# Designing a nanobody against the toxin RelE

The target is the addiction module toxin RelE from Actinomycetes.

Target sequence: MVTRKLKPAKVLQLARKAAREHGASIEEDPARGKGSHRLFHVRDRETGDHLASFTLTGHQRELSWMVLRSIETQLASIFGEKWMEEK

Starting nanobody, numbered sequentially along the chain: DVQLQESGGGSVQAGGSLTLSCTASGLIASNSYMGWYRQAPGKERELIATITSTGKPDYKDSVQGRFIITRDNTGDNTKSTVTLQMNRLKPEDTAVYYCNTLDTLTHETTWGQGTRVTVSS

The predicted pose of the binder on its target:
């Protein structure tokens, strides 16, 4: 499990790093992000195929363990297990 | 609104087993992430096990190999039952155990009422 709580901006930073390492890109969907929720799409960089989507709050507070685990697990098929753990 | 019904729990001697159950209704099961927290007296609530909508489990190291989380979704995608099988229980497993659901799109969460587990030496 991720070893420390993370803020939305840090999760996005880690996700963009993982995407670069795995031939993917992350784009925000501004038309579907409303209120405090922002929607992101992970796409194959060469084909443009949609691989996954995830949401982050626009708040600067630390995300709950459940939210962090859910995002880590959602993207694990693309980014590998434990991709949110910095090493 | 999501409704949670927890069951199981109670007292057991060290080395024993217990099964906790949590039935969630009023959710979209395929969009849900579920898990168990526990809170021992005087300690912070900790996440110990999670399970995806498709049944992929994950565990905190302290329970890995002793606890088994499983999940069964109804065919109409409106209910989910999560089971936590707790084996080889130790006194340090004594806590109140809380079922938790997360809608993965909205991040809305629902907590169970808590189920007391006591493990005596």
């Amino acid at each position: 499990m991720v070893t420390r709580k993370l803020k939305p901006a840090k999760v996005l930073q880690l996700a963009r790093k993982a995407a670069r390492e795995h031939g993917a890109s992350i784009e925000e969907d501004p038309a579907r992000g409303k209120g405090s929720h922002r929607l992101f799409h992970v796409r194959d960089r060469e084909t443009g195929d949609h691989l996954a989507s995830f949401t982050l709050t626009g708040h600067q507070r630390e995300l709950s363990w459940m939210v962090l685990r859910s995002i880590e697990t959602q993207l694990a098929s693309i980014f590998g297990e434990k991709w949110m753990e910095e090493k | 609104d999501v409704q949670l019904q927890e069951s199981g729990g109670g007292s057991v001697q060290a080395g024993g087993s217990l099964t906790l159950s949590c039935t969630a209704s009023g959710l979209i099961a395929s969009n849900s992430y579920m898990g168990w927290y526990r809170q021992a007296p005087g300690k912070e609530r900790e996440l110990i096990a999670t399970i995806t909508s498709t049944g992929k489990p994950d565990y905190k190291d302290s329970v890995q190999g002793r606890f088994i989380i499983t999940r069964d979704n109804t065919g109409d995608n409106t209910k989910s039952t999560v089971t936590l099988q707790m084996n080889r229980l130790k006194p340090e497993d004594t806590a109140v155990y809380y079922c938790n659901t997360l809608d993965t799109l909205t991040h809305e969460t629902t907590w169970g009422q808590g189920t007391r587990v006591t493990v005596s030496s």

All structures and binding outcomes here are computer predictions rather than measurements.

## Round 1

The binder takes two replacements: tyrosine 33 to methionine in CDR1 and glycine 55 to arginine in CDR2. Tyr33 rests against the target's Met66, Arg69 and Ser70, while Gly55 has no steady partner.

The pair comes out level in the prediction and is dropped. Met33 covers the same helical patch and Arg55 finds no lasting contact, which may explain the tie.

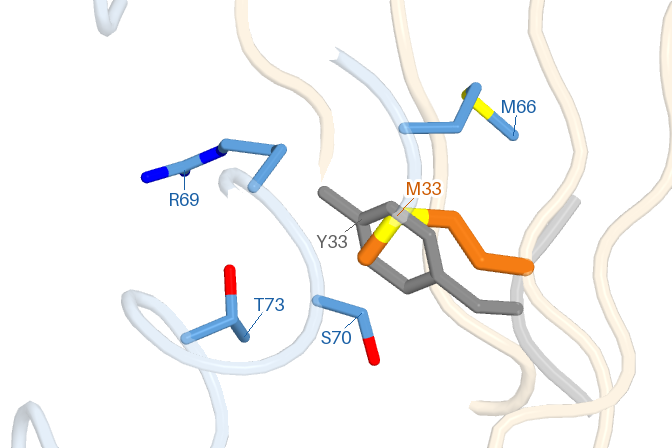
Tyrosine 33 (old, gray) to methionine (new, orange), with target Met66, Arg69, Ser70 and Thr73 (blue). Each close-up shows one of several predicted models, with close polar atoms joined by dashes; the text goes by what most predictions agree on, which may be fewer bonds.

## Round 2

In CDR3, threonine 109 to glutamate replaces a residue with no regular target contact.

This comes out ahead in the prediction and becomes the running best. Glu109 hydrogen-bonds to target Ser64, probably thanks to its longer reach, and binder Tyr33 picks up target Thr73.

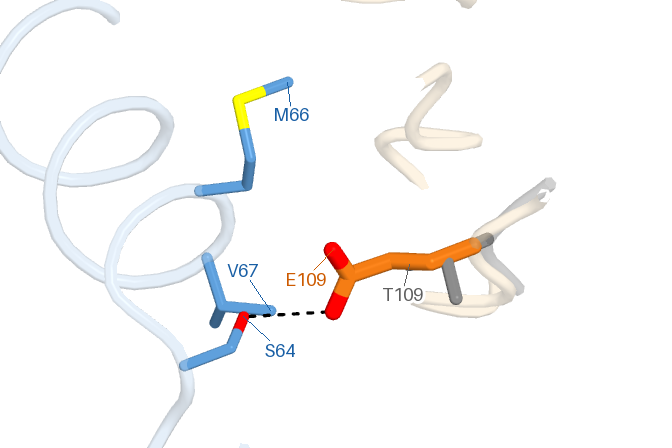
Threonine 109 to glutamate, with target Ser64, Met66 and Val67.

## Round 3

Threonine 106 to asparagine comes with glutamate 109 to valine. Thr106's backbone hydrogen-bonds to target His37, and Glu109 to target Ser64.

The prediction puts this far behind, and both are discarded. No reliable binding pose emerges. Valine's side chain cannot hydrogen-bond, but either replacement could be responsible.

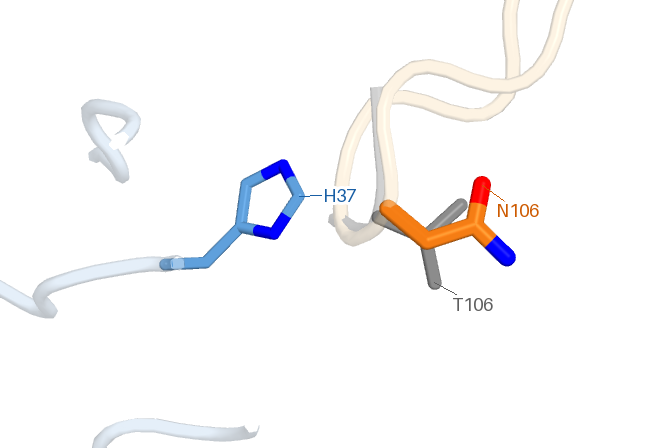
Threonine 106 to asparagine, with target His37.

## Round 4

Next is aspartate 58 to glutamate in CDR2. Asp58 touches target Met1 and forms a salt bridge with target Arg69.

The variant comes out behind, so aspartate stays. Glu58 keeps those contacts and hydrogen-bonds to Met1's backbone, but lies near target Glu72. Repulsion or the extra length may outweigh the new bond.

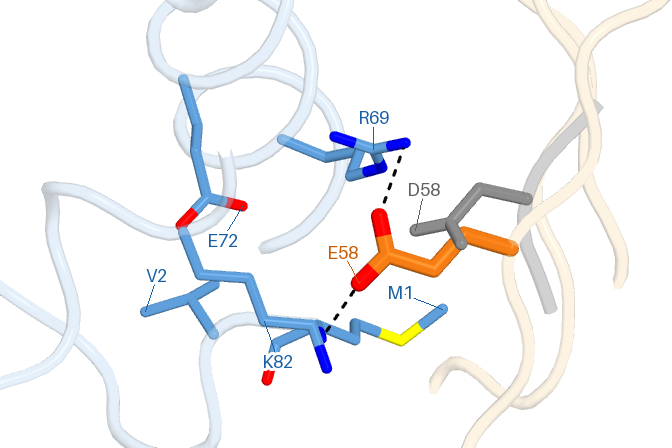
Aspartate 58 to glutamate, with target Met1, Arg69 and Glu72.

## Round 5

Threonine 50 to glutamate alters a CDR2 residue lying against target Arg69.

It lands far behind in the prediction and is dropped. The nanobody cannot be placed with confidence. Despite the nearby positive charge, this spot may be too enclosed for a carboxylate.

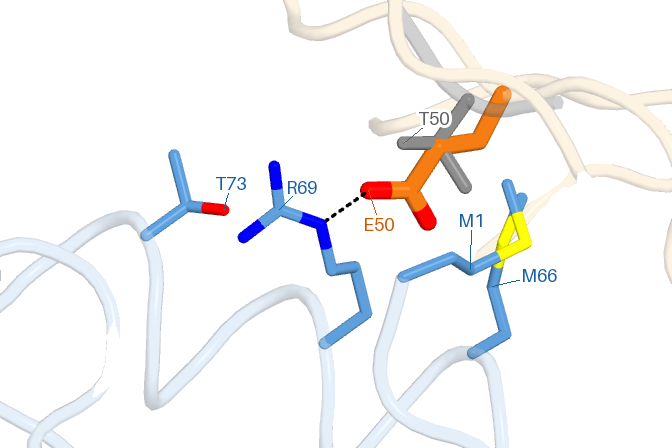
Threonine 50 to glutamate, with target Met66 and Arg69.

## Round 6

Tyrosine 33 to methionine is now tried alone. In the running best, Tyr33 touches target Ser70 and Thr73.

Methionine comes out ahead and is carried forward. It contacts target Met66, Arg69 and Ser70, suggesting that a flexible chain follows the helix better than a rigid ring. Round 1's tie may reflect that binder's Arg55 or its lack of Glu109.

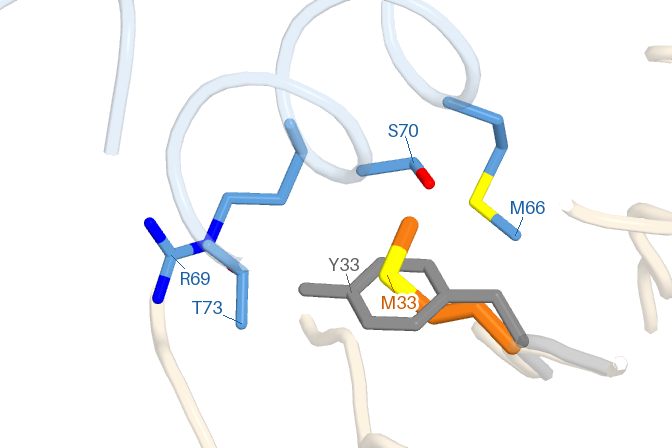
Tyrosine 33 to methionine, with target Met66, Arg69, Ser70 and Thr73.

## Round 7

This round combines methionine 33 to arginine with threonine 50 to isoleucine. Both old residues touch target Arg69, and Met33 also meets target Met66 and Ser70.

The combination falls far behind and is set aside. Arg33 hydrogen-bonds to target Ser70 and Thr73, Ile50 contacts Met66 and Arg69, and binder Lys56 loses its salt bridge to target Glu81. Giving up methionine's nonpolar packing may be costly, though neither replacement is isolated.

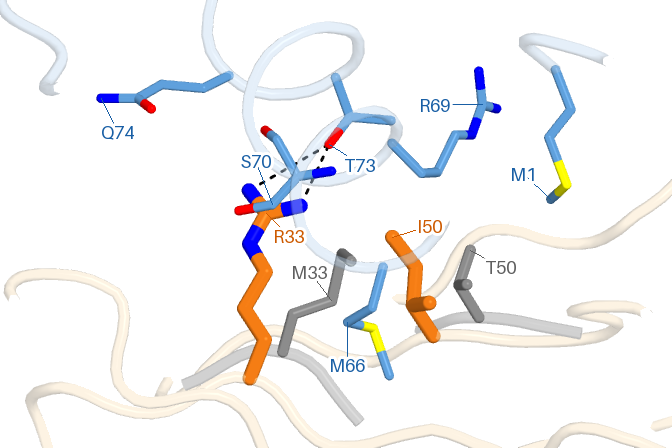
Methionine 33 to arginine and threonine 50 to isoleucine, with target Met66, Arg69, Ser70 and Thr73.

## Round 8

Leucine 105 to arginine changes a CDR3 residue whose backbone hydrogen-bonds to Thr55, on a target strand.

The prediction is about even, and leucine remains. Arg105 makes the same bond, so the side chain probably matters little.

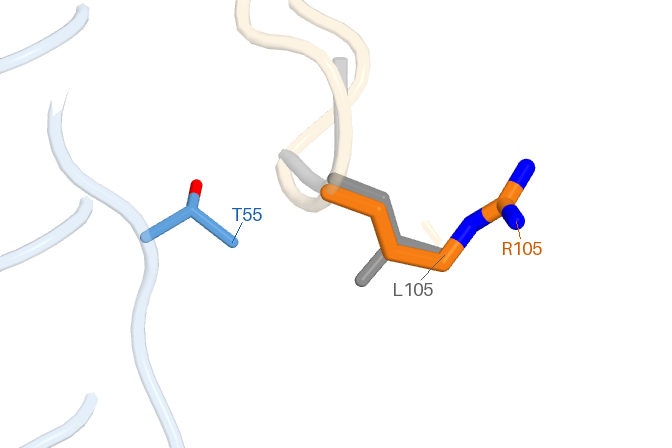
Leucine 105 to arginine, with target Thr55.

## Round 9

Glycine 35 to phenylalanine in CDR1 accompanies aspartate 58 to serine. Gly35 grazes target Met66. Asp58 touches target Met1 and pairs with Arg69, with target Glu72 nearby.

This design comes out far behind and is not kept. Phe35 presses on Met66 and Arg69, while Ser58 offers Arg69 a hydrogen bond in place of the salt bridge. Binder Met33 shifts from those two residues to target Thr73, and binder Leu47 loses target Trp65. Crowding, the lost charge pair or both could explain it.

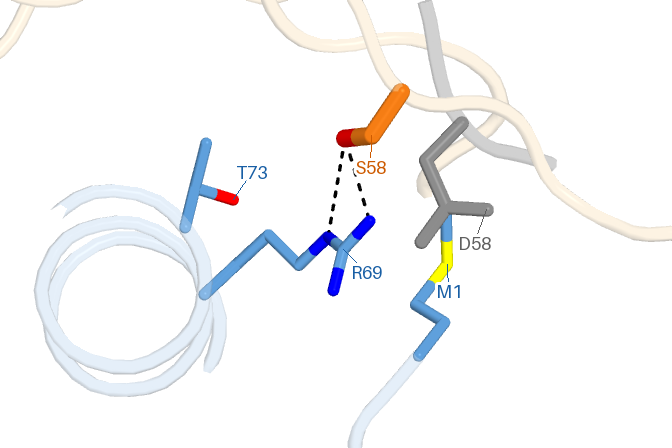
Aspartate 58 to serine, with target Met1, Arg69 and Thr73.

## Round 10

Aspartate 58 to glutamate is paired with tyrosine 59 to glycine. Asp58 contacts target Met1 and Arg69, and Tyr59 only brushes Met1.

Far behind in the prediction, the pair is dropped. Glu58 keeps the Arg69 salt bridge and meets target Trp65, but binder Met33 and Tyr37 both lose target Met66. Glycine may loosen the backbone, compounding a replacement that already trailed alone.

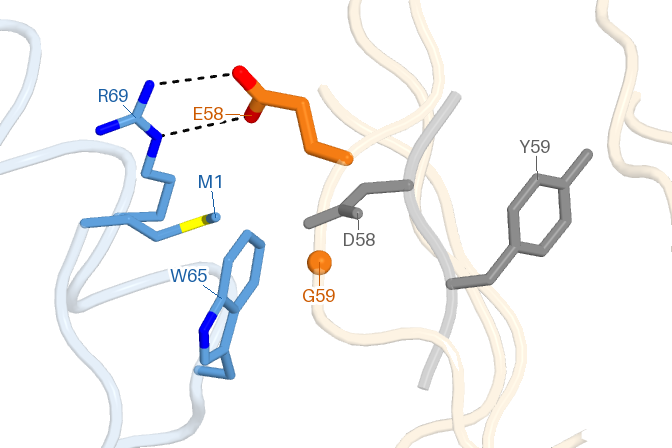
Aspartate 58 to glutamate and tyrosine 59 to glycine, with the old binder overlaid on the new pose beside target Met1, Trp65 and Arg69.

## Round 11

Serine 53 to proline affects a CDR2 position without a steady target partner.

The two designs come out level, so serine stays. Pro53 makes no lasting contact either, and the loop apparently tolerates its rigidity.

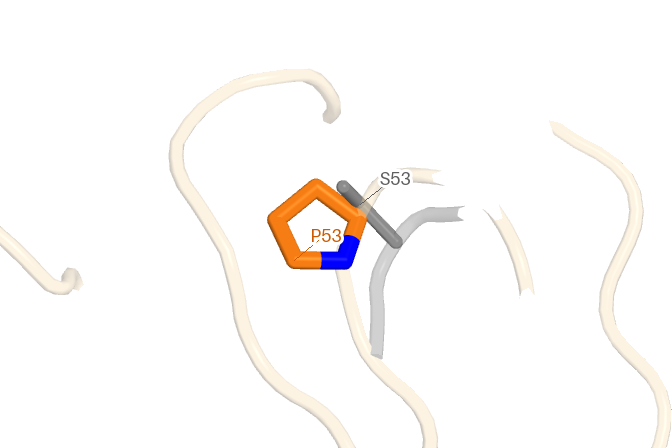
Serine 53 to proline, with no target residue close enough to draw.

## Round 12

The replacements are threonine 52 to serine in CDR2 and threonine 104 to isoleucine in CDR3. Thr52 sits against target Thr73, while Thr104 skims target Thr55, Ser70 and Gln74.

Together they come out ahead, giving a new running best. Ser52 only grazes Thr73, and Ile104 keeps the same faint contacts. Elsewhere in the binder, Met33 gains Thr73 and His107 gains a hydrogen bond to Thr55's backbone. The benefit may come from these neighbors settling in, and neither replacement can be credited alone.

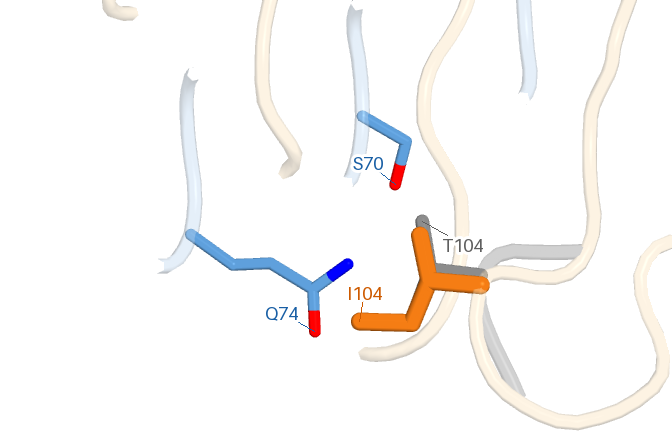
Threonine 104 to isoleucine, with target Ser70 and Gln74.

## Round 13

Glycine 35 to glutamine adds a side chain where the binder lightly touches target Met66.

The result is far behind in the prediction, so glycine stays. There is no trustworthy pose. As with phenylalanine, there may be too little room.

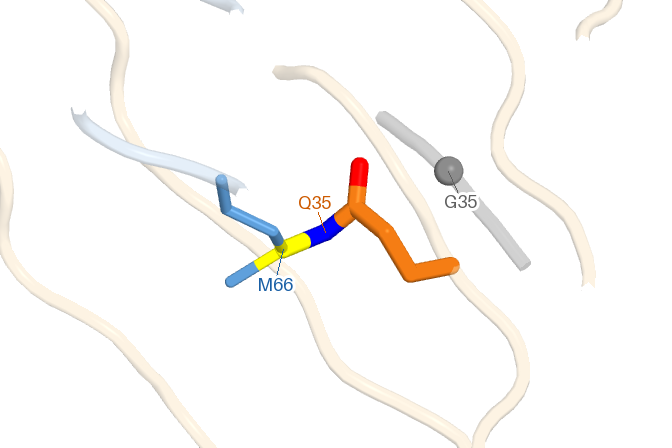
Glycine 35 to glutamine, with target Met66.

## Round 14

Leucine 102 to tryptophan changes a CDR3 residue nestled against target Met66 and Val67.

Tryptophan comes out far behind and is discarded. The modelled complex is too uncertain to read, but the double ring plausibly overfills the space.

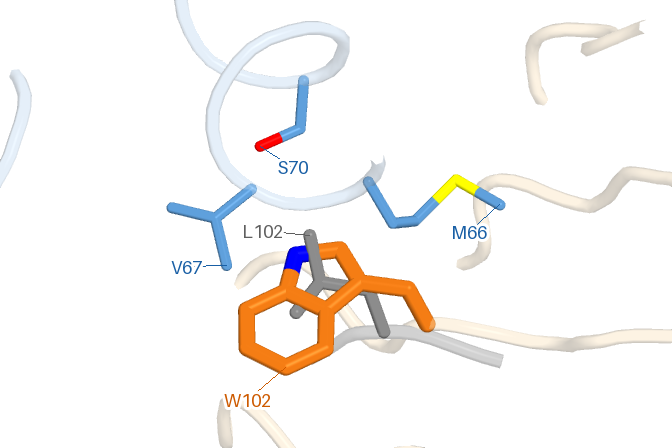
Leucine 102 to tryptophan, with target Met66, Val67 and Ser70.

## Round 15

Leucine 102 to phenylalanine alters the same contact with target Met66 and Val67.

The prediction again places the variant far behind, leaving leucine in place. With no dependable pose for either aromatic residue, shape seems to matter here as well as hydrophobicity.

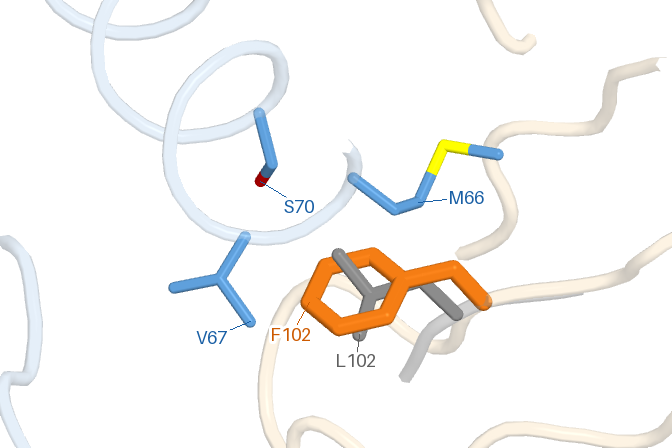
Leucine 102 to phenylalanine, with target Met66, Val67 and Ser70.

## Round 16

CDR3 takes asparagine 100 to valine and histidine 107 to tyrosine. Asn100 touches target Met66. His107 lies against target Val67 and hydrogen-bonds to target Thr55's side chain and backbone.

The pair finishes far behind the running best and is dropped. Val100 still touches Met66, while Tyr107 keeps the hydrogen bonds and adds target His37 and Ile71. These contacts do not explain the loss.

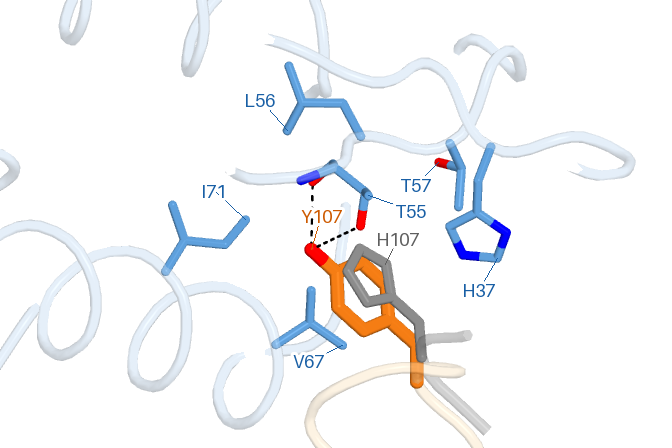
Histidine 107 to tyrosine, with target His37, Thr55, Val67 and Ile71.

## Round 17

Tyrosine 59 to histidine swaps a CDR2 ring that just reaches target Met1.

It comes out level in the prediction and is not adopted. His59 makes the same glancing contact, which probably explains why little changes.

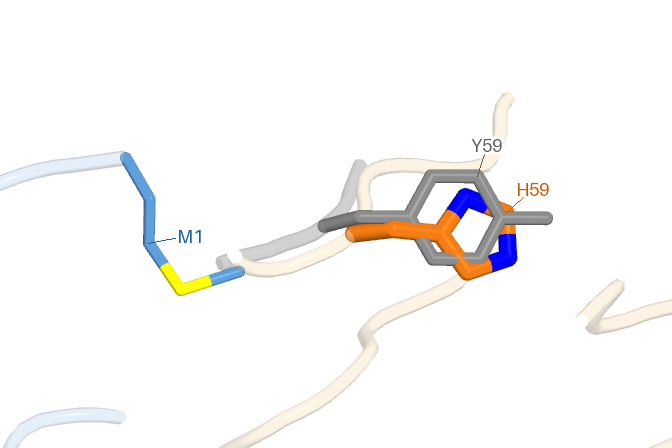
Tyrosine 59 to histidine, with target Met1.

## The resulting design

The overall best, from round 12, comes out far ahead of the start, with a confidently predicted interface. It carries tyrosine 33 to methionine, threonine 52 to serine, threonine 104 to isoleucine and threonine 109 to glutamate.

Final sequence: DVQLQESGGGSVQAGGSLTLSCTASGLIASNSMMGWYRQAPGKERELIATISSTGKPDYKDSVQGRFIITRDNTGDNTKSTVTLQMNRLKPEDTAVYYCNTLDILTHEETWGQGTRVTVSS

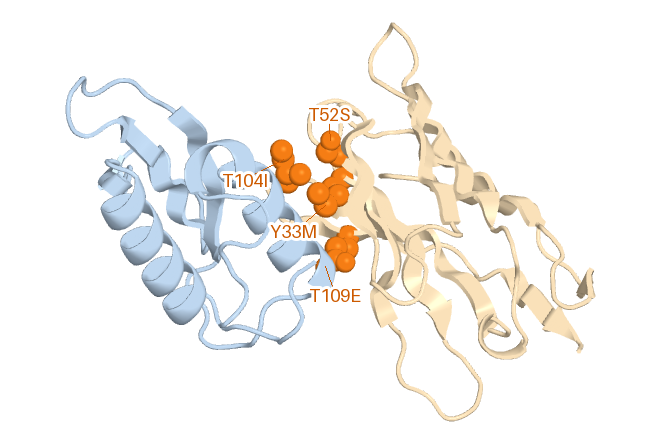
The final complex, with the target pale blue, the binder pale orange and side chains that differ from the start as orange spheres.

## What RelE wants from a binder

The predictions favor close packing on the target helix from Trp65 to Thr73, especially around Met66. On the binder, that means flexible Met33, aliphatic Leu102 and tiny Gly35, supported by Asn100 and the framework's Tyr37 and Leu47. Target Arg69 is best served by the binder's small, neutral Thr50 and short, acidic Asp58.

Around that core, the favored design makes polar links: binder Glu109 to target Ser64, binder Lys56 to target Glu81 and binder His107 to target Thr55. The backbone of binder residues 105 and 106 holds the target's Thr55 and His37.

The predictions argue against bulk at binder position 35, aromatic rings at 102 and glutamate at 50 or 58. They also discourage chasing contacts for their own sake, since several designs gain new ones and still come out behind.